The target was an SRPBCC family protein from Actinomycetes.

Target sequence: MGTFEIVRTLPATPERAFAVLGDLAAYGQFQPLTRIRATPGPVRPGWSFVAYTGIGPASVVDRMVVTAWEPGEHFAIVKVGPVLDGWATVHLTPEGEGTRVVWREEIVPRPGWLGRRLGPVSDPLMRWFTGRSLDRMAERAGAR

Starting binder sequence: SLSELKEELEKMEAKIQAKYAAIAGRVITALKENGGKKLSKEFRNAVKKDFADLVKELEELDKEEAEAQ

In silico complex, binder last:
Amino acid sequence: MGTFEIVRTLPATPERAFAVLGDLAAYGQFQPLTRIRATPGPVRPGWSFVAYTGIGPASVVDRMVVTAWEPGEHFAIVKVGPVLDGWATVHLTPEGEGTRVVWREEIVPRPGWLGRRLGPVSDPLMRWFTGRSLDRMAERAGAR
Amino acid sequence: SLSELKEELEKMEAKIQAKYAAIAGRVITALKENGGKKLSKEFRNAVKKDFADLVKELEELDKEEAEAQ
């Protein structure tokens, strides 16, 4: 399994970019066939959410917990199953009139023997989906 | 028009993601039915091939988007 990184410059201030990128409950707006169920309350370390991608019983279930939360600067999550482990970190730094975003992620399928077998083909897919979502978030952040 | 092209590309992306979810769902179902035990080599190879084919599809979509820019 490999770590992937995506870098984008968003046409928005760090505060605006973070408001879009950190609205984790709204991620279904940026990922096709994806629904989010989130715990109530404000996002902070320990806040959890679940993404369901697909249709009905074929849905991929991805449970996540926020592990770091610094508005305007960075946030991080870990994946806690049932079928995916791993982590993602998102760092924002000012860059001219916009914001440089570095998204790093590692996705570890359960069980480990499966991840080792399928990782070389599944990692490019995950990187691709993440990049498309980030491009949509960039458009949202620039639009107001 | 650019608007029509963007809609078509989004539809193609949704199809790719639906195929990914379907392949992943087949694996999840098989693991549940098999009690979490290691799946047959034939099944694992078929899944790997299906994912690899999907990577080729996303590469074609990226190429088409680049040519349309």

All structures and binding outcomes here were predicted from models, not measured.

## Mutant 1: E13K, L61Q

The starting minibinder, the first template, had no reliable pose, so its Glu13 (helix 1) and Leu61 (helix 2) had no known partners. Introducing E13K and L61Q lowered predicted binding. The mutant also lacked a dependable pose, leaving the drop unexplained.

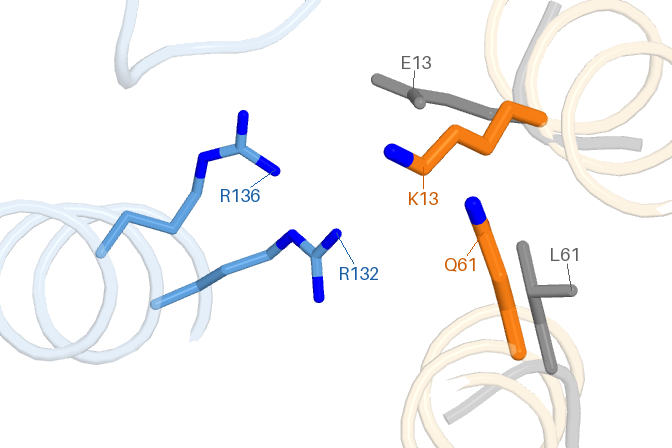
E13K and L61Q near target Arg132 and Arg136, with the old binder laid onto the new pose (old side chains gray, new orange, target blue). In every panel, a dashed line is a polar contact in that particular model; the text follows the consensus of the predictions, so the two can differ.

## Mutant 2: I16L, K48L

Binder Ile16 (helix 1) and Lys48 (helix 2) likewise had no assignable contacts. With I16L and K48L, predicted affinity roughly held. The placement stayed uncertain, and the template was kept.

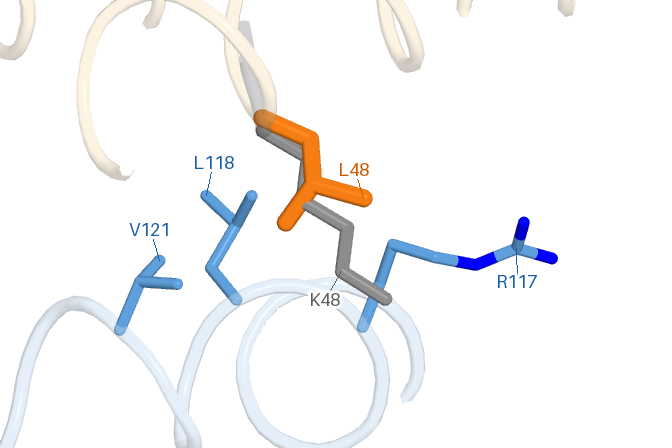
K48L with target Arg117, Leu118 and Val121.

## Mutant 3: E10D, R44L

E10D shortened an acid in helix 1 and R44L removed a charge from helix 2, both still without known partners. The predicted verdict was a greatly improved binder, which became the template. A credible pose appeared: Asp10 formed a salt bridge with target Arg136, and Leu44 packed against target Trp113 and Arg117. Leucine plausibly avoided repelling Arg117, though neither edit was tested alone.

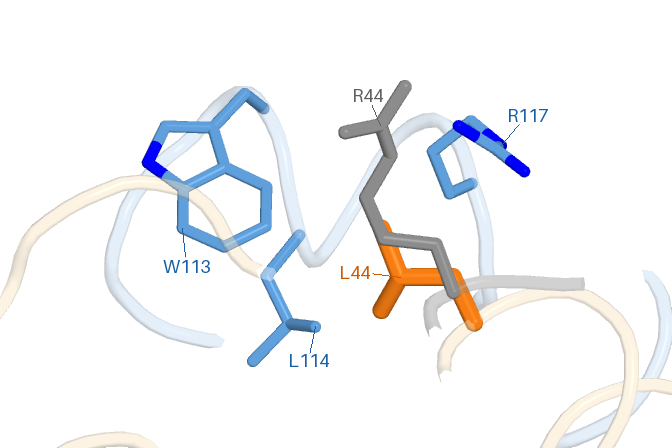
R44L with target Trp113, Leu114 and Arg117.

## Mutant 4: G36A, K38R

In the binder's loop, Gly36 grazed target Trp113 and Lys38 rested on it. G36A with K38R sent predicted affinity sharply down, and the pose became unreliable. The turn may have needed glycine's flexibility, or arginine may have fitted poorly.

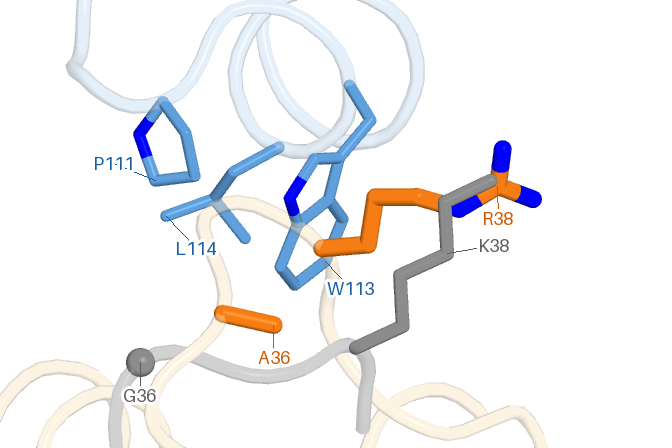
K38R and G36A laid onto the earlier pose, with target Pro111, Trp113 and Leu114.

## Mutant 5: D10M, L58Q

Binder Asp10 paired with target Arg136, while Leu58 in helix 2 lay against target Leu125 and Trp128. D10M with L58Q was flagged as probably far looser than the template. No trustworthy pose remained, perhaps because a charge pair and a nonpolar contact were given up together.

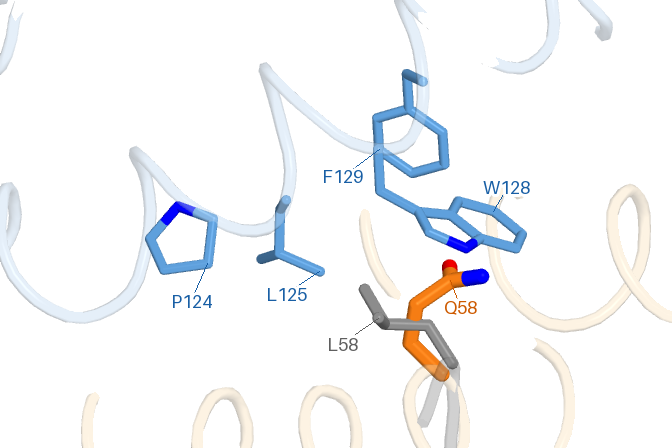
L58Q laid onto the earlier pose, with target Pro124, Leu125, Trp128 and Phe129.

## Mutant 6: Q17W, L44E

Binder Gln17 (helix 1) hydrogen-bonded to the backbone of target Pro32 and touched Pro32 and Phe129; Leu44 covered target Trp113 and Arg117. Against Q17W with L44E, the template was predicted to remain the better binder. Trp17 kept those contacts and added target Thr53. Glu44 formed a salt bridge with Arg117 but left Trp113, suggesting that the charge pair did not repay the lost packing.

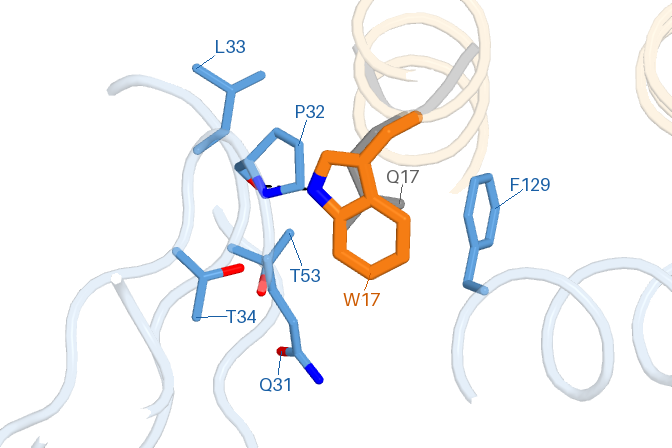
Q17W with target Gln31, Pro32, Leu33, Thr34, Thr53 and Phe129.

## Mutant 7: A21P, L31V

In helix 1, Ala21 brushed target Thr53 and Gly54, and Leu31 leaned on target Trp113. Introducing A21P and L31V greatly lowered predicted binding. The pose was no longer dependable: proline probably disrupted the helix, and the shorter valine may have missed Trp113.

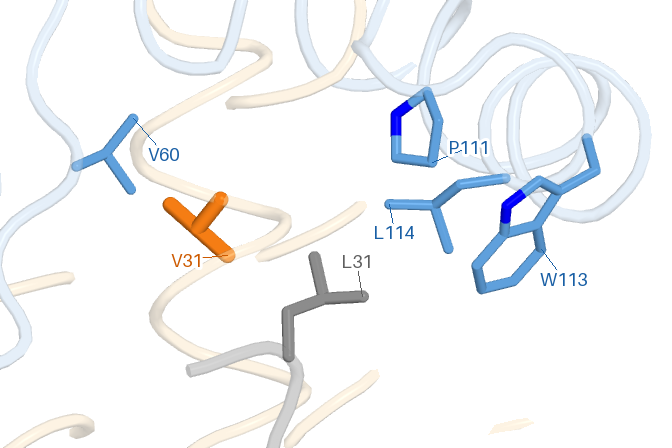
L31V laid onto the earlier pose, with target Val60, Pro111, Trp113 and Leu114.

## Mutant 8: K48R

Binder Lys48 packed against target Leu118, close to the like charge of target Arg117. As a result of K48R alone, predicted affinity fell steeply. No reliable pose survived. The charge was unchanged, so arginine's larger head may have been hard to accommodate beside Arg117.

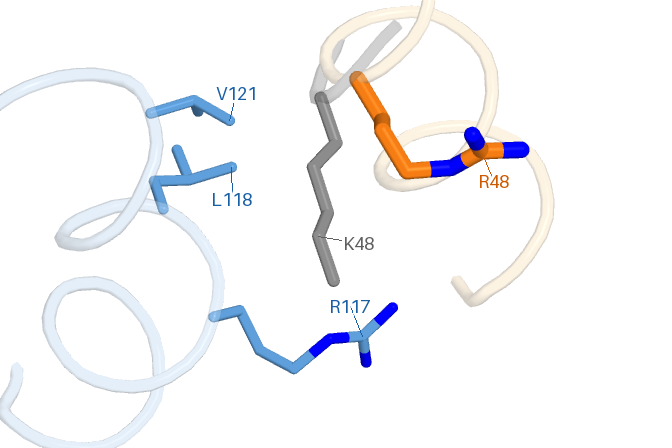
K48R laid onto the earlier pose, with target Arg117, Leu118 and Val121.

## Mutant 9: L58M

Binder Leu58 sat against target Leu125 and Trp128. For L58M, the computed verdict was a much improved binder, and it became the template. Met58 kept both partners. Elsewhere, binder Glu13, Ile28 and Asp62 gained packing with target Pro32, Val83 and Trp128 respectively, while binder Phe51 left Leu125. Flexible, still nonpolar methionine probably let both helices settle more closely.

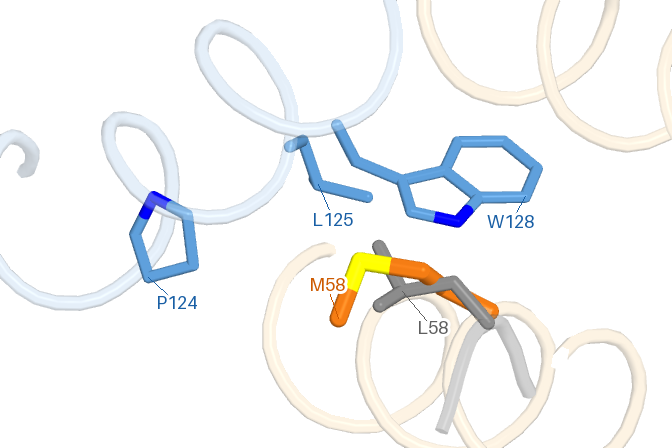
L58M with target Pro124, Leu125 and Trp128.

## Mutant 10: V55D, E65Q

In helix 2, Val55 touched target Leu125 and Glu65 formed a salt bridge with target Arg132. V55D with E65Q took predicted affinity far down. The binder adopted a different pose, with Asp55 pairing with target Arg63 and Gln65 lacking a steady partner. An acid likely suited the Leu125 surface poorly, and the lost bridge may have contributed.

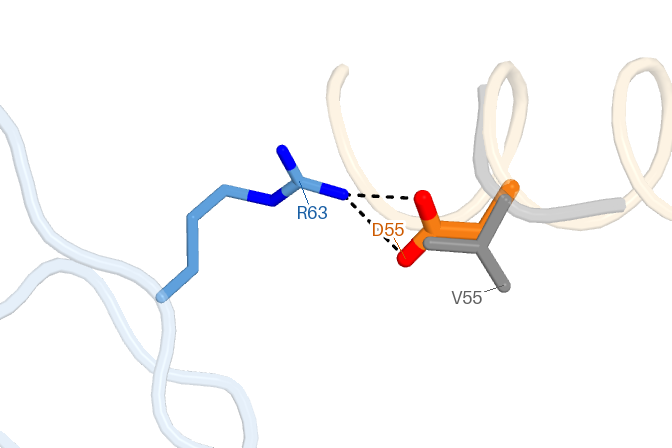
V55D with target Arg63, the old binder laid onto the new pose.

## Mutant 11: G25L, L54Q

Binder Gly25 (helix 1) just reached target Ala58, and Leu54 (helix 2) packed against target Leu125. G25L with L54Q was flagged as probably much looser than the template. Leu25 packed against Ala58 and Gln54 still met Leu125, but binder Glu13 lost its bridge to target Arg132, and binder Lys38 and Leu44 left target Trp113. A polar amide against Leu125 may have unsettled the interface.

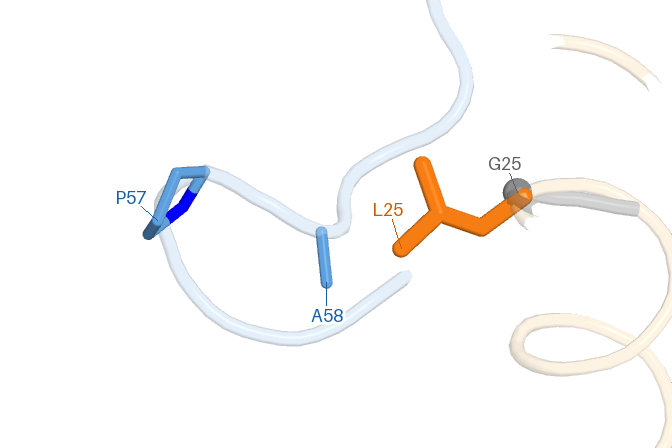
G25L with target Pro57 and Ala58.

## Mutant 12: L39V, L61Q

Leu39 in the binder's loop rested on target Trp113, and Leu61 on target Trp128. Compared with the L39V, L61Q mutant, the template was expected to bind better. Val39 only skimmed Trp113, while Gln61 stayed on Trp128. Both tryptophans probably received poorer nonpolar cover.

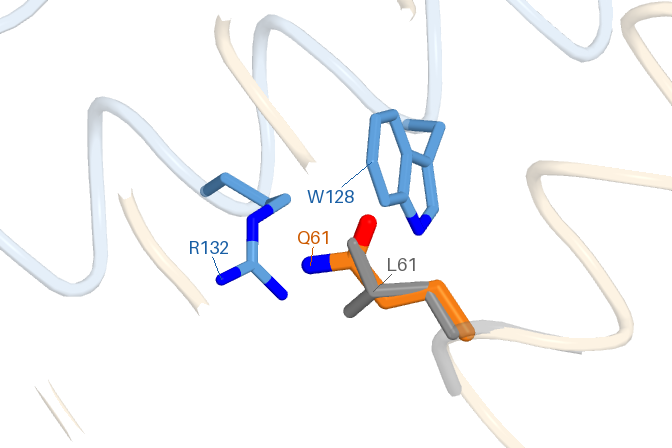
L61Q with target Trp128 and Arg132.

## Mutant 13: A21V, V47A

Binder Ala21 touched target Thr53, and Val47 (helix 2) touched target Leu118. Introducing A21V and V47A left predicted binding about the same, and the template stayed. Val21 added target Gly54, Ala47 nearly lost Leu118, and binder Asn45 gained a hydrogen bond to target Arg117. Gains and losses may have cancelled.

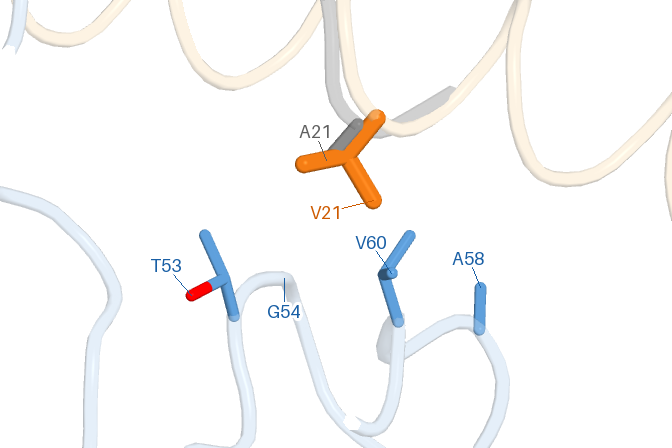
A21V with target Thr53, Gly54, Ala58 and Val60.

## Mutant 14: E13L, V55R

Binder Glu13 formed salt bridges with target Arg132 and Arg136 and packed against target Pro32, Trp128 and Arg132; Val55 touched target Leu125. With E13L and V55R, predicted affinity decreased. Leu13 packed against Pro32, Trp128 and target Phe129 but lost both bridges, and Arg55 shifted to target Pro124. Extra packing from binder Tyr20, Val27 and Phe51 apparently did not compensate.

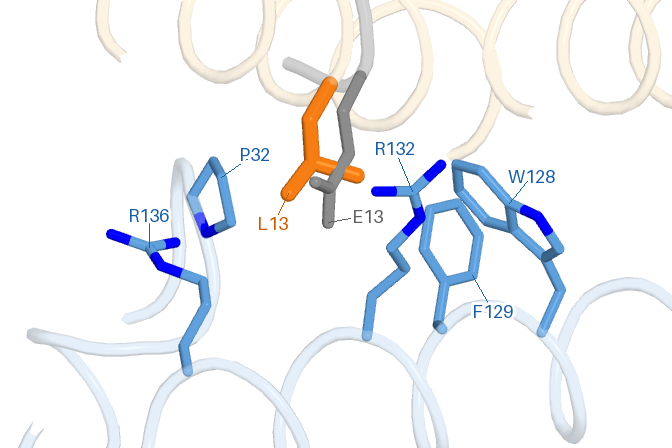
E13L with target Pro32, Trp128, Phe129, Arg132 and Arg136.

## Mutant 15: Q17M, D62N

Binder Gln17 hydrogen-bonded to target Pro32 and touched target Pro32, Thr53 and Phe129. Asp62 (helix 2) packed against and hydrogen-bonded to target Trp128. For Q17M with D62N, the predicted verdict was an improved binder, now the template. Met17 gave up the hydrogen bond but added target Leu33, while Asn62 kept both interactions. A nonpolar residue in that pocket, a neutral one beside Trp128, or both may have helped.

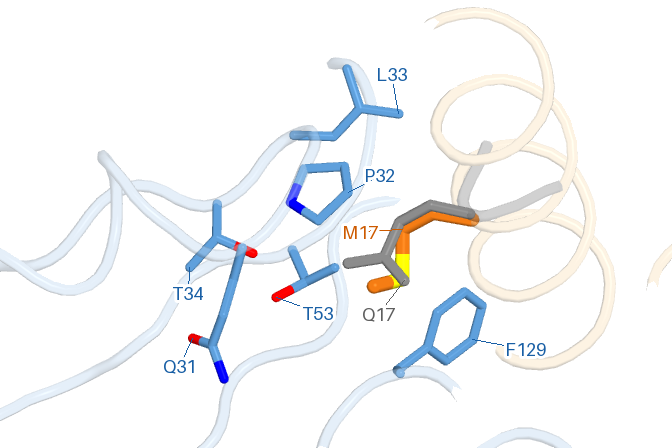
Q17M with target Gln31, Pro32, Leu33, Thr34, Thr53 and Phe129.

## Mutant 16: A21V, G25L

Binder Ala21 lightly touched target Thr53, Gly54, Ala58 and Val60, and Gly25 had no steady partner. A21V with G25L moved predicted affinity up, and both were kept. Val21 packed against Thr53 and Gly54, and Leu25 against Ala58 and Val60, probably filling space over these target strands. This suggested that L54Q had been the liability in mutant 11, although the template had since changed.

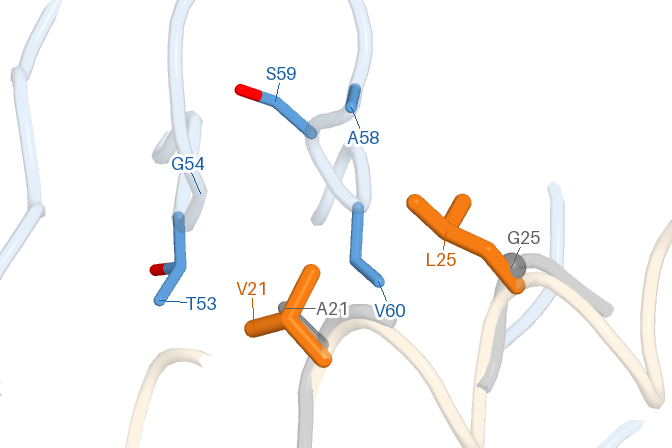
A21V and G25L with target Thr53, Gly54, Ala58, Ser59 and Val60.

## What the predictions favored

The best design carried E10D, Q17M, A21V, G25L, R44L, L58M and D62N. It had a confidently modelled interface and was predicted to bind far better than the start.

Final sequence: SLSELKEELDKMEAKIMAKYVAIALRVITALKENGGKKLSKEFLNAVKKDFADLVKEMEELNKEEAEAQ

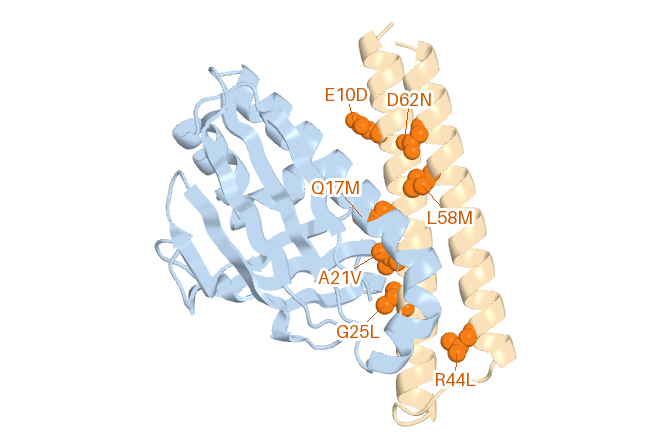
The final complex, with the target pale blue, the binder pale orange and side chains changed from the start as orange spheres.

The predictions favored broad nonpolar cover of the target's helices. Binder Leu31, Leu39 and Leu44 surrounded target Trp113; binder Val27, Val47 and Phe51 covered target Leu114, Leu118 and Val121; and binder Ile16, Tyr20, Leu54, Val55, Met58 and Leu61 met target Leu125, Trp128 and Phe129. Methionine at 58 was the only gain isolated by a single edit. Binder Met17, Val21 and Leu25 extended the cover to the target's Pro32 loop and strands.

Polar contacts completed the site: binder Asp10, Glu13 and Glu65 paired with target Arg132 and Arg136, binder Lys6 with target Glu139, and binder Asn62 with target Trp128.

On the binder, the predictions disfavored arginine at 48. Judging from paired edits only, they also argued against removing those acids, putting polar or charged residues at 44, 54, 55, 58 or 61, shortening Leu31 or Leu39, placing proline in helix 1, and altering loop residues Gly36 and Lys38.